Client: The target is a bacterial dinitrogenase iron-molybdenum cofactor biosynthesis domain-containing protein.

Target sequence: MKICLPTEGKNGLSEVVHNHFGSAKYFTIYDTSLKLIEIIKNDNEHHEHGSCNPVGSISKYNIDAIMTNGMGRRAVQKLNDDGIKVYLLDGNTVNEAIKNFETNKLTELTSENACGGHGCH

Starting minibinder: PPYFSEKEYKRMLKELKKEIKKEFKKNGVKLSDKEALKMAKEYIYMPMWGFTPEIIAEDAWDEAQ

Structure prediction before any mutation:
């Protein structure tokens, strides 16, 4: 199972999770079966370099789930339609979030319980 | 490979800026062009997940709350 977390940088399991999925500069992908990490840099350097962002479509990474502190209803629905589950992030580092996922059965976001433009405090 | 050509990048920024302003205005908040453009640049990579500008704008509003 491949789980994608928004992160502040590229330091792997010890890296700090980023609070906002949509504005993250890095994604850290953890493969629970192989216990391997893959990192995507989403830095907006292409406007300075013209052609240096190689990320392309996320589909080639075969991501099964993401973690986030919150996400809008239509965004959650879009991911679910593509076969990607969304979980509430719990933890300050990648390692903590993975442990909490594996032991605590994190809350799954669906289009029914996601923040749909009405104040998620 | 960039995820956008320069032309597509400028077009997407314009579209994201428009949709972000529209979404915030719908929720009673009027963003300046400069504020909306800053947000559009922060979210410019979300289309790689298959999100439309409208969905990205909704997500930007939700994250700002």
């Amino acid at each position: 199972m491949k789980i994608c977390l928004p992160t502040e940088g590229k330091n792997g399991l010890s890296e700090v999770v980023h609070n906002h999925f949509g504005s993250a500069k890095y994604f850290t992908i953890y493969d629970t079966s192989l216990k391997l990490i893959e990192i995507i840099k989403n830095d907006n350097e292409h406007h300075e370099h013209g052609s240096c962002n190689p990320v392309g479509s996320i589909s080639k990474y075969n991501i099964d789930a993401i973690m986030t502190n919150g996400m809008g209803r239509r965004a959650v629905q879009k991911l679910n339609d593509d076969g990607i589950k969304v979980y509430l992030l719990d933890g300050n580092t990648v390692n903590e979030a993975i442990k909490n996922f594996e032991t605590n059965k994190l809350t799954e976001l669906t289009s029914e319980n996601a923040c749909g433009g009405h104040g998620c405090h | 490979p960039p995820y956008f050509s320069e032309k597509e990048y400028k077009r997407m920024l314009k579209e994201l800026k428009k949709e972000i302003k529209k979404e915030f205005k719908k929720n009673g908040v009027k963003l300046s062009d400069k504020e909306a453009l800053k947000m559009a640049k922060e979210y410019i990579y979300m289309p790689m997940w298959g999100f439309t500008p409208e969905i990205i704008a909704e997500d930007a509003w939700d994250e700002a709350q």

Consultant: Every structure and binding effect discussed here is inferred by computation rather than observed.

Client: For the first trial, is Y3W a favourable change for binding?

Consultant: It is predicted to be neutral, so the starting design remains the parent, the best design so far. The binder's Tyr3, in a loop, grazes target Asn53 and Gly56. Tryptophan only brushes Asn53, Pro54 and Val55, so the larger ring apparently buries little more surface.

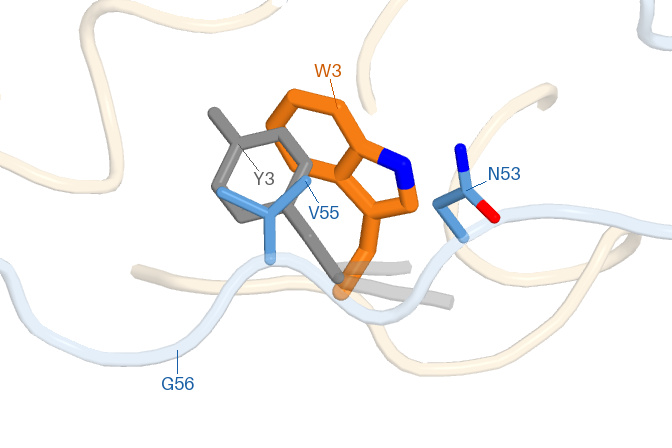
Y3W near target Asn53, Val55 and Gly56, with the old side chain gray, the new one orange and target residues blue. Each close-up shows one of several predicted models, with close polar atoms joined by dashes; the description keeps to bonds found in a majority of the models.

Client: Is binding diminished in the W49Y variant?

Consultant: Yes, predicted binding is diminished. From the binder's second helix, Trp49 reaches into a hydrophobic pocket lined by target Cys4, Phe21, Phe27, Ile58, Ile63, Ile66, Leu79 and Ile84. Tyrosine yields no reliable docked structure, perhaps because its smaller ring underfills the pocket and brings a hydroxyl among nonpolar groups.

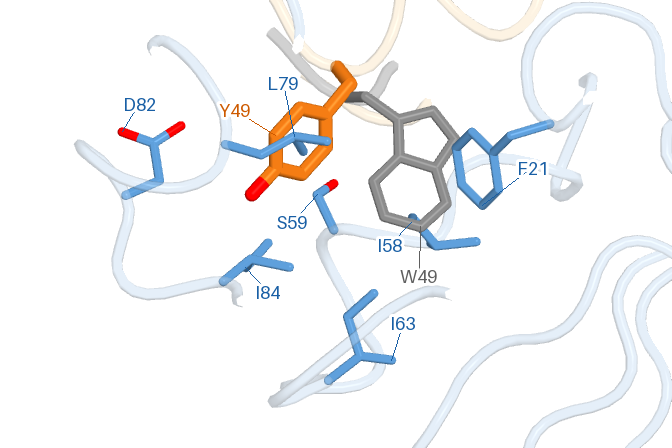
W49Y with target Phe21, Ile58, Ile63, Leu79 and Ile84.

Client: Where does E42P/Y45F/F51K land relative to the parent?

Consultant: Far below it in the predictions, with no dependable pose. The binder's Glu42 skims target Gly22 and Ser23, Tyr45 hydrogen-bonds to the backbone of target Asp43 and Asn44, and Phe51 rests against target Ala75, Lys78 and Leu79. A helix-straining proline, a missing hydroxyl or a charge facing Lys78 could each contribute.

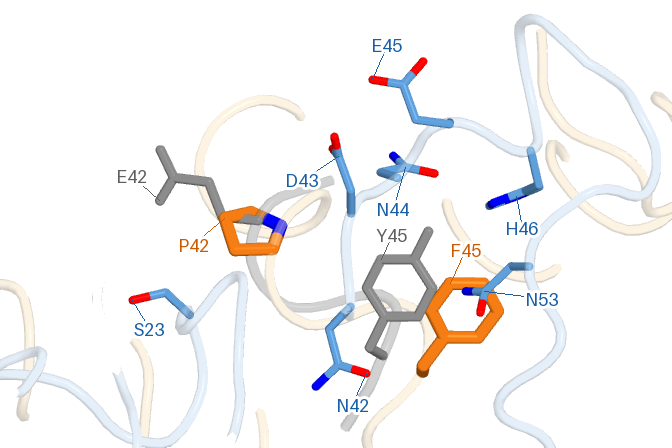
E42P and Y45F overlaid on the parent's pose, near target Ser23, Asn42, Asp43 and Asn44.

Client: Is E63Q favourable?

Consultant: Neither favourable nor harmful, as modelled. Glu63, in the binder's third helix, lies against target His20, and glutamine does the same, with the binder's Tyr43 now joining it. The negative charge seems dispensable.

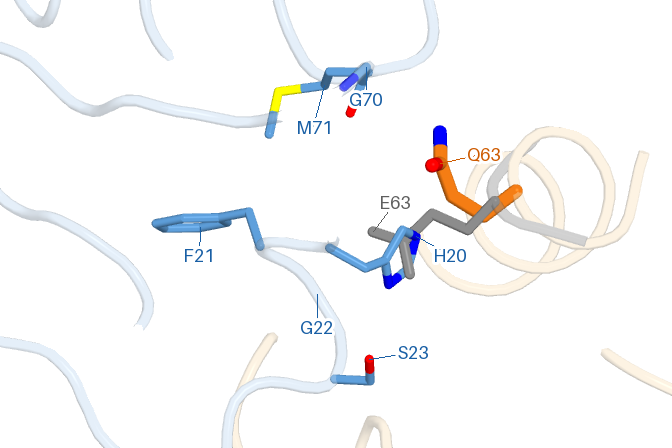
E63Q beside target His20, Gly70 and Met71.

Client: Does I55Y diminish binding?

Consultant: Yes, predicted binding falls sharply. Ile55, in the binder's third helix, sits against Arg74 and Ala75 on a target helix. The tyrosine variant cannot be placed with confidence, suggesting too little room for a rigid aromatic ring.

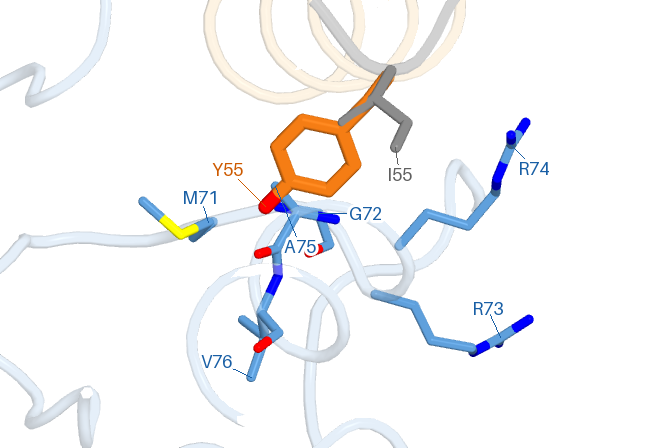
I55Y overlaid on the parent's pose, by target Gly72, Arg74 and Ala75.

Client: Where does M48P land?

Consultant: Far below the parent, with no trustworthy predicted complex. The binder's Met48 contacts target Phe27 and Val55 and shares a backbone hydrogen bond with target Ile58. Proline lacks an amide hydrogen and restricts the backbone, so it may disturb both that bond and the neighbouring Trp49.

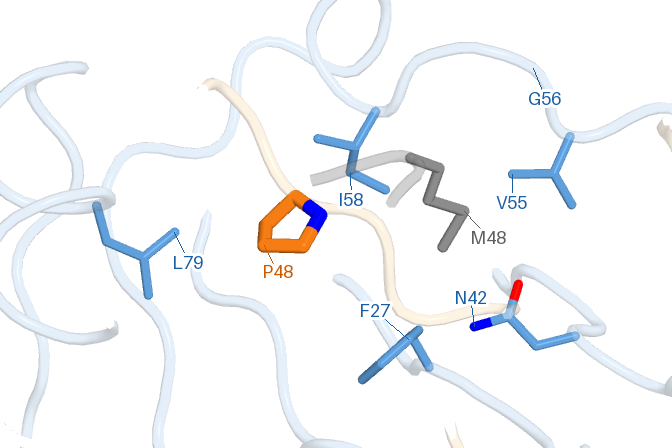
M48P overlaid on the parent's pose, near target Phe27, Val55 and Ile58.

Client: Is P2S a favourable change?

Consultant: It computes as neutral. The binder's Pro2 has only a glancing contact with target Asn53, and serine just skirts Asn53 and Gly56. This tip of the chain seems to contribute little.

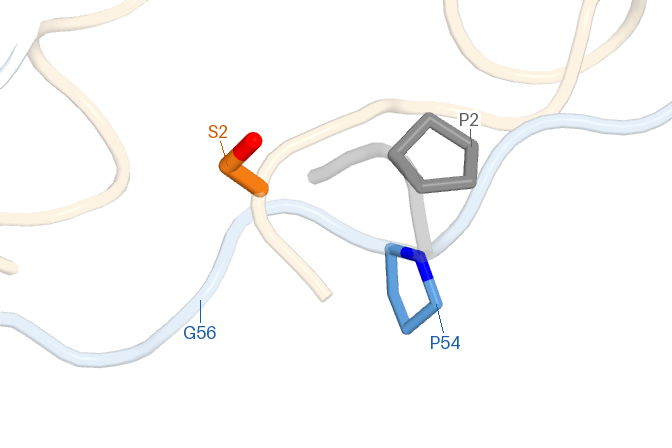
P2S near target Pro54 and Gly56, with the parent overlaid on the new pose.

Client: Is binding diminished with Y3M?

Consultant: No, it is predicted to be undiminished, though no better. Methionine settles against target Val55 and Gly56 more closely than the binder's Tyr3 does, but an extra contact at this edge evidently counts for little.

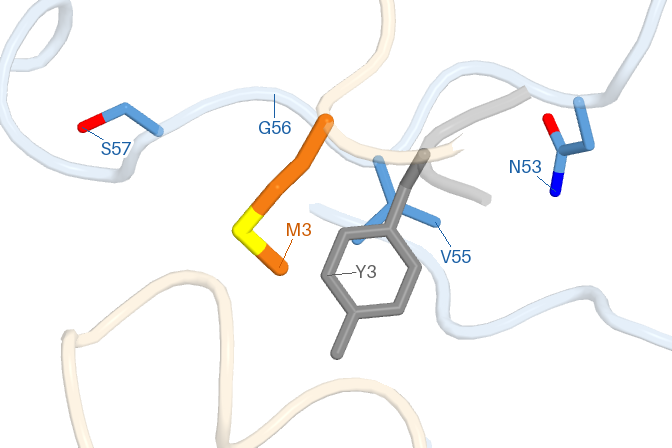
Y3M beside target Asn53, Val55 and Gly56.

Client: Where does Y45L land relative to the parent?

Consultant: Above it in predicted binding, and it becomes the parent. The binder's Tyr45 lies along target Asn42, Asp43, Asn44 and Asn53. Leucine gives up the hydrogen bonds to that loop, keeps Asn42 and reaches target Phe27. Nonpolar contact beside the pocket may be worth more than polar bonds that compete with water.

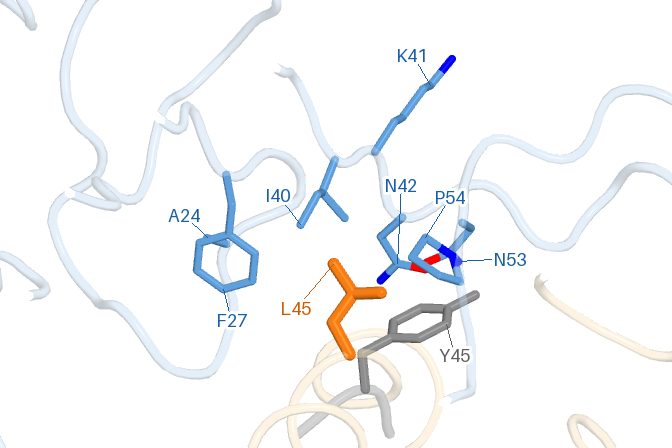
Y45L among target Ala24, Phe27, Asn42 and Asn53.

Client: Is Y3W/M48I/E63I favourable?

Consultant: No, it is predicted to be strongly unfavourable and gives no credible pose. In this parent, the binder's Tyr3 is peripheral, Met48 contacts target Ile40 and Ile58, and Glu63 touches target His20 and hydrogen-bonds to Ser23. Branched isoleucine may fit poorly where flexible methionine sits, but the changes cannot be separated here.

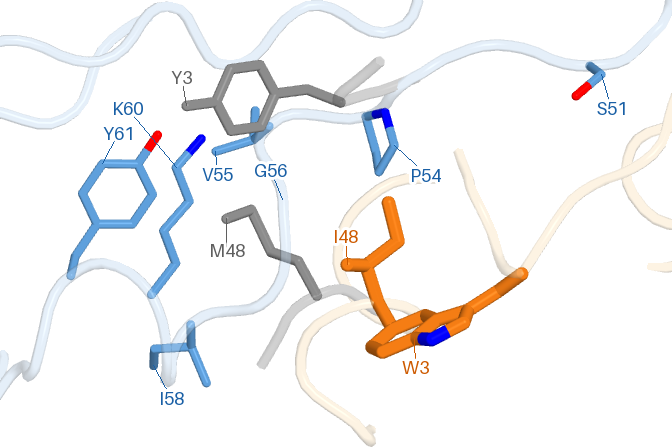
M48I and Y3W with target Pro54, Val55, Gly56 and Ile58.

Client: Does Y3W alone diminish binding in this parent?

Consultant: No, predicted binding holds about level, and the parent stays. Like Tyr3, tryptophan only brushes the target loop around Asn53, while the binder's Pro2 gains contact with target Gly56. That points to M48I, E63I or the combination as the previous trial's problem.

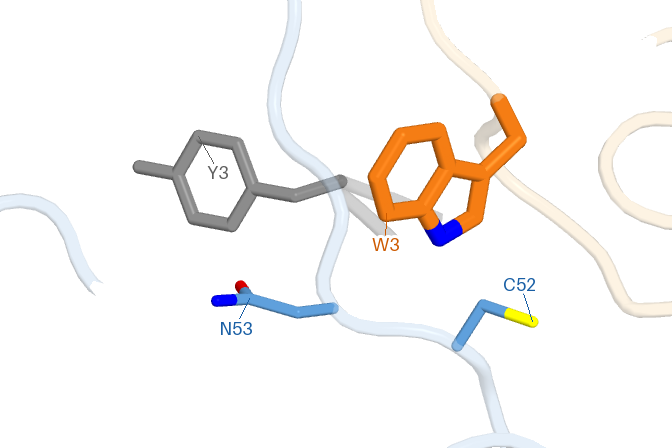
Y3W near target Cys52 and Asn53, with the parent overlaid on the new pose.

Client: Where does Y9H/E42V/M48Y land?

Consultant: Below the parent, as computed. In the binder's first helix, His9 trades tyrosine's contact with target Asn44 for a hydrogen bond to His47. Val42 moves closer to target Ser23 and bonds through its backbone to Asn42. Tyr48 keeps the backbone bond to target Ile58, but its side chain leaves Ile40 and Ile58 for Asn53. That lost hydrophobic contact is a plausible cause, though not an isolated one.

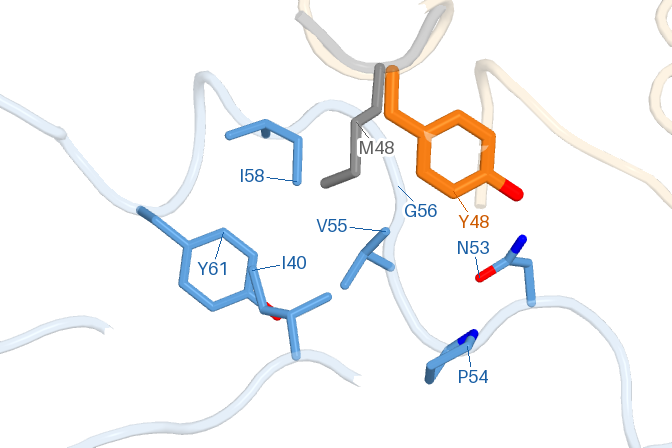
M48Y with target Ile40, Asn53 and Ile58.

Client: Is Y3W/D59N/E63I favourable?

Consultant: Yes, it is predicted to be favourable, and all three changes carry forward. The binder's Trp3 now rests on target Val55. Where Asp59 grazes target Gly22, Asn59 hydrogen-bonds to the Gly72 backbone and touches Ala75. The binder's Ile63 leaves glutamate's partners, His20 and Ser23, for target Gly70 and Met71.

The pose shifts too. The binder's Tyr43 and Met46 lose contacts, while its Glu42 forms a backbone hydrogen bond with target Ser23, and its Ile44 and Leu45 do so with Gly22. Uncharged side chains may let the third helix settle differently, but no single change can take the credit.

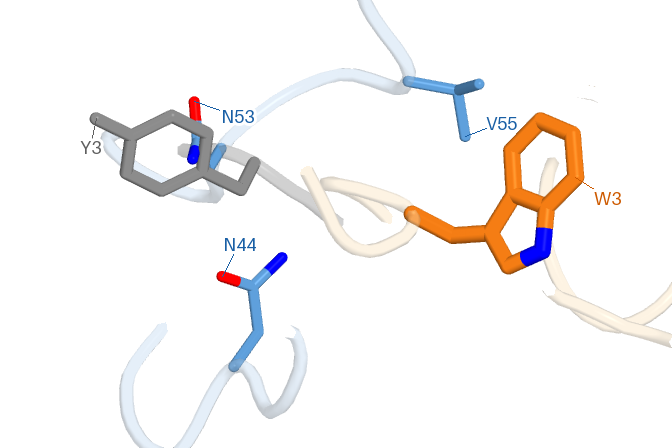
Y3W near target Asn44, Asn53 and Val55, with the earlier parent overlaid on the new pose.

Client: Is binding diminished in the F51T variant?

Consultant: Yes, predicted binding drops steeply, and no convincing pose remains. Phe51, in the loop after the binder's second helix, covers target Ala75, Lys78 and Leu79. Threonine is probably too short and polar to shield that patch.

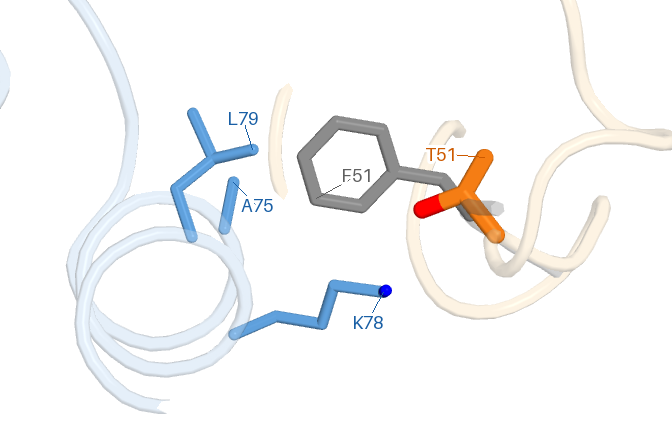
F51T overlaid on the parent's pose, facing target Ala75, Lys78 and Leu79.

Client: Where does W49V land?

Consultant: Far below the parent in the predictions. Valine still touches target Phe21, Phe27 and Ile63, but loses tryptophan's reach to Cys4, Ile58, Ile66 and Ile84. The binder shifts, and new salt bridges from its Glu23 and Asp62 to target Arg74 do not compensate. The pocket seems to need bulk as well as hydrophobicity.

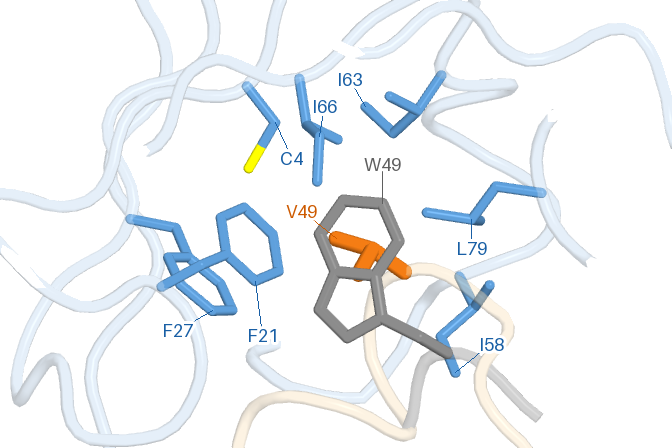
W49V among target Cys4, Phe21, Phe27, Ile58, Ile63 and Ile66.

Client: Is I44N a favourable change?

Consultant: No, it is modelled as strongly unfavourable. Ile44, in the binder's second helix, meets target Gly22 through a backbone hydrogen bond. With asparagine the pose moves, and both that bond and Leu45's bond to Gly22 disappear. The contacts do not explain why the side chain matters, though it may support the binder's own fold.

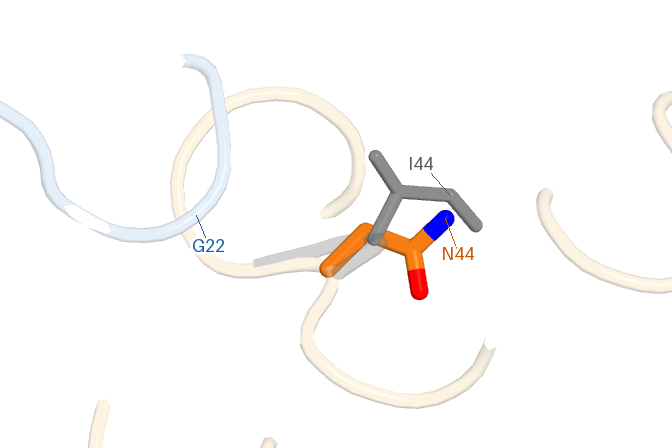
I44N beside target Gly22.

Client: Does K41Q diminish binding?

Consultant: No, predicted binding is about the same, and the parent stays. Lysine and glutamine at this second-helix position both make only faint contact with target Gly22 and Ser23, so the charge seems unimportant.

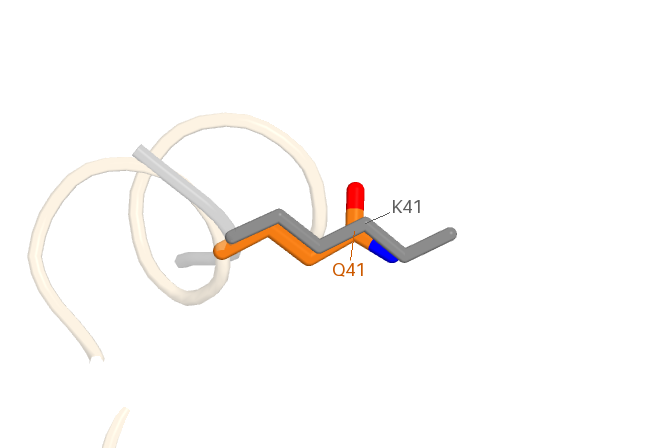
K41Q, with no target residue close enough to be drawn.

Client: Where does P2K/K41L/I63F land?

Consultant: Far below the parent, by prediction. The binder's Lys2 loses proline's contacts with target Asn42 and Asn44, Leu41 remains marginal, and Phe63 exchanges target Met71 for His20 while keeping Gly70. The binder also loses Ile44's bond to target Gly22 and Trp49's contact with Phe27. The loosening may therefore reach the core, but which change causes it is unresolved.

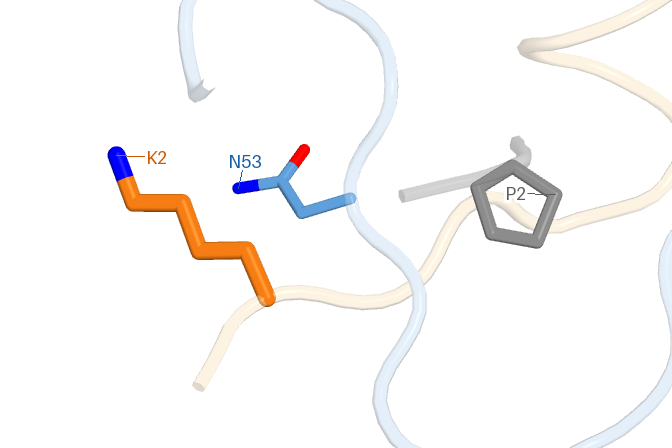
P2K near target Asn53, with the parent overlaid on the new pose.

Client: Is I55Q favourable?

Consultant: Yes, it is predicted to be favourable and becomes the parent. The binder's Ile55 contacts target Ala75, whereas glutamine only grazes Lys78. The gains appear elsewhere: the binder's Glu23 and Asp62 form salt bridges with target Arg74, and Asp62 also bonds to its backbone while leaving Cys115. A flexible polar side chain may give this charged surface room that tyrosine does not. Similar bridges accompany W49V, so they probably help only when the pocket is filled.

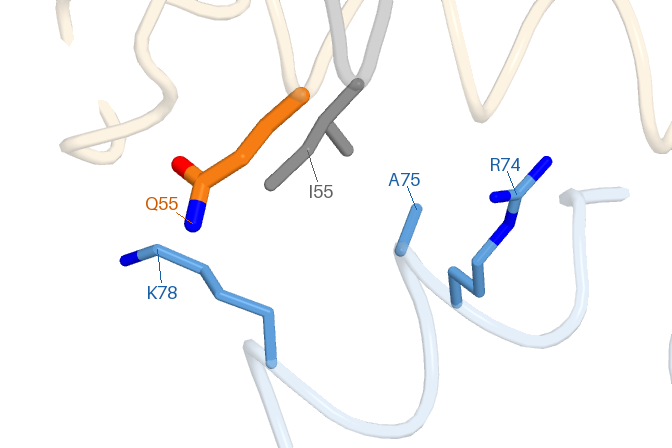
I55Q near target Arg74, Ala75 and Lys78.

Client: Which design is best overall?

Consultant: That one, carrying Y3W/Y45L/I55Q/D59N/E63I. It is predicted to bind far better than the start, with a confidently modelled interface.

Final sequence: PPWFSEKEYKRMLKELKKEIKKEFKKNGVKLSDKEALKMAKEYILMPMWGFTPEQIAENAWDIAQ

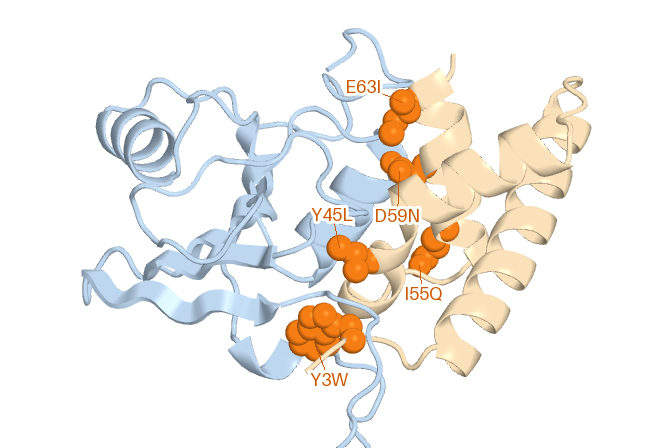
The final complex, with the target pale blue, the binder pale orange and the side chains that differ from the start as orange spheres.

Client: What does this target want from a binder?

Consultant: The predictions favour a hydrophobic core: tryptophan at binder position 49 filling the pocket around target Phe21, Phe27 and Ile66, phenylalanine at 51 covering Ala75 and Leu79, and leucine at 45 against Phe27. They also support keeping Met48 beside target Ile58, and Ile44 in the stretch whose backbone pairs with target Gly22 and Ser23.

Around that core, they favour flexible, polar glutamine at binder position 55 and acidic residues at 23 and 62 facing target Arg74. The binder's Asn59 and Ile63 suit the target surface around Met71 and Gly72, though they are supported only as part of a combined change. Binder positions 2, 3 and 41 tolerate the single changes tried.

The computed results argue against smaller residues at binder position 49, proline at 48, asparagine at 44, threonine at 51 and tyrosine at 55, and against trading pocket filling for salt bridges at the rim.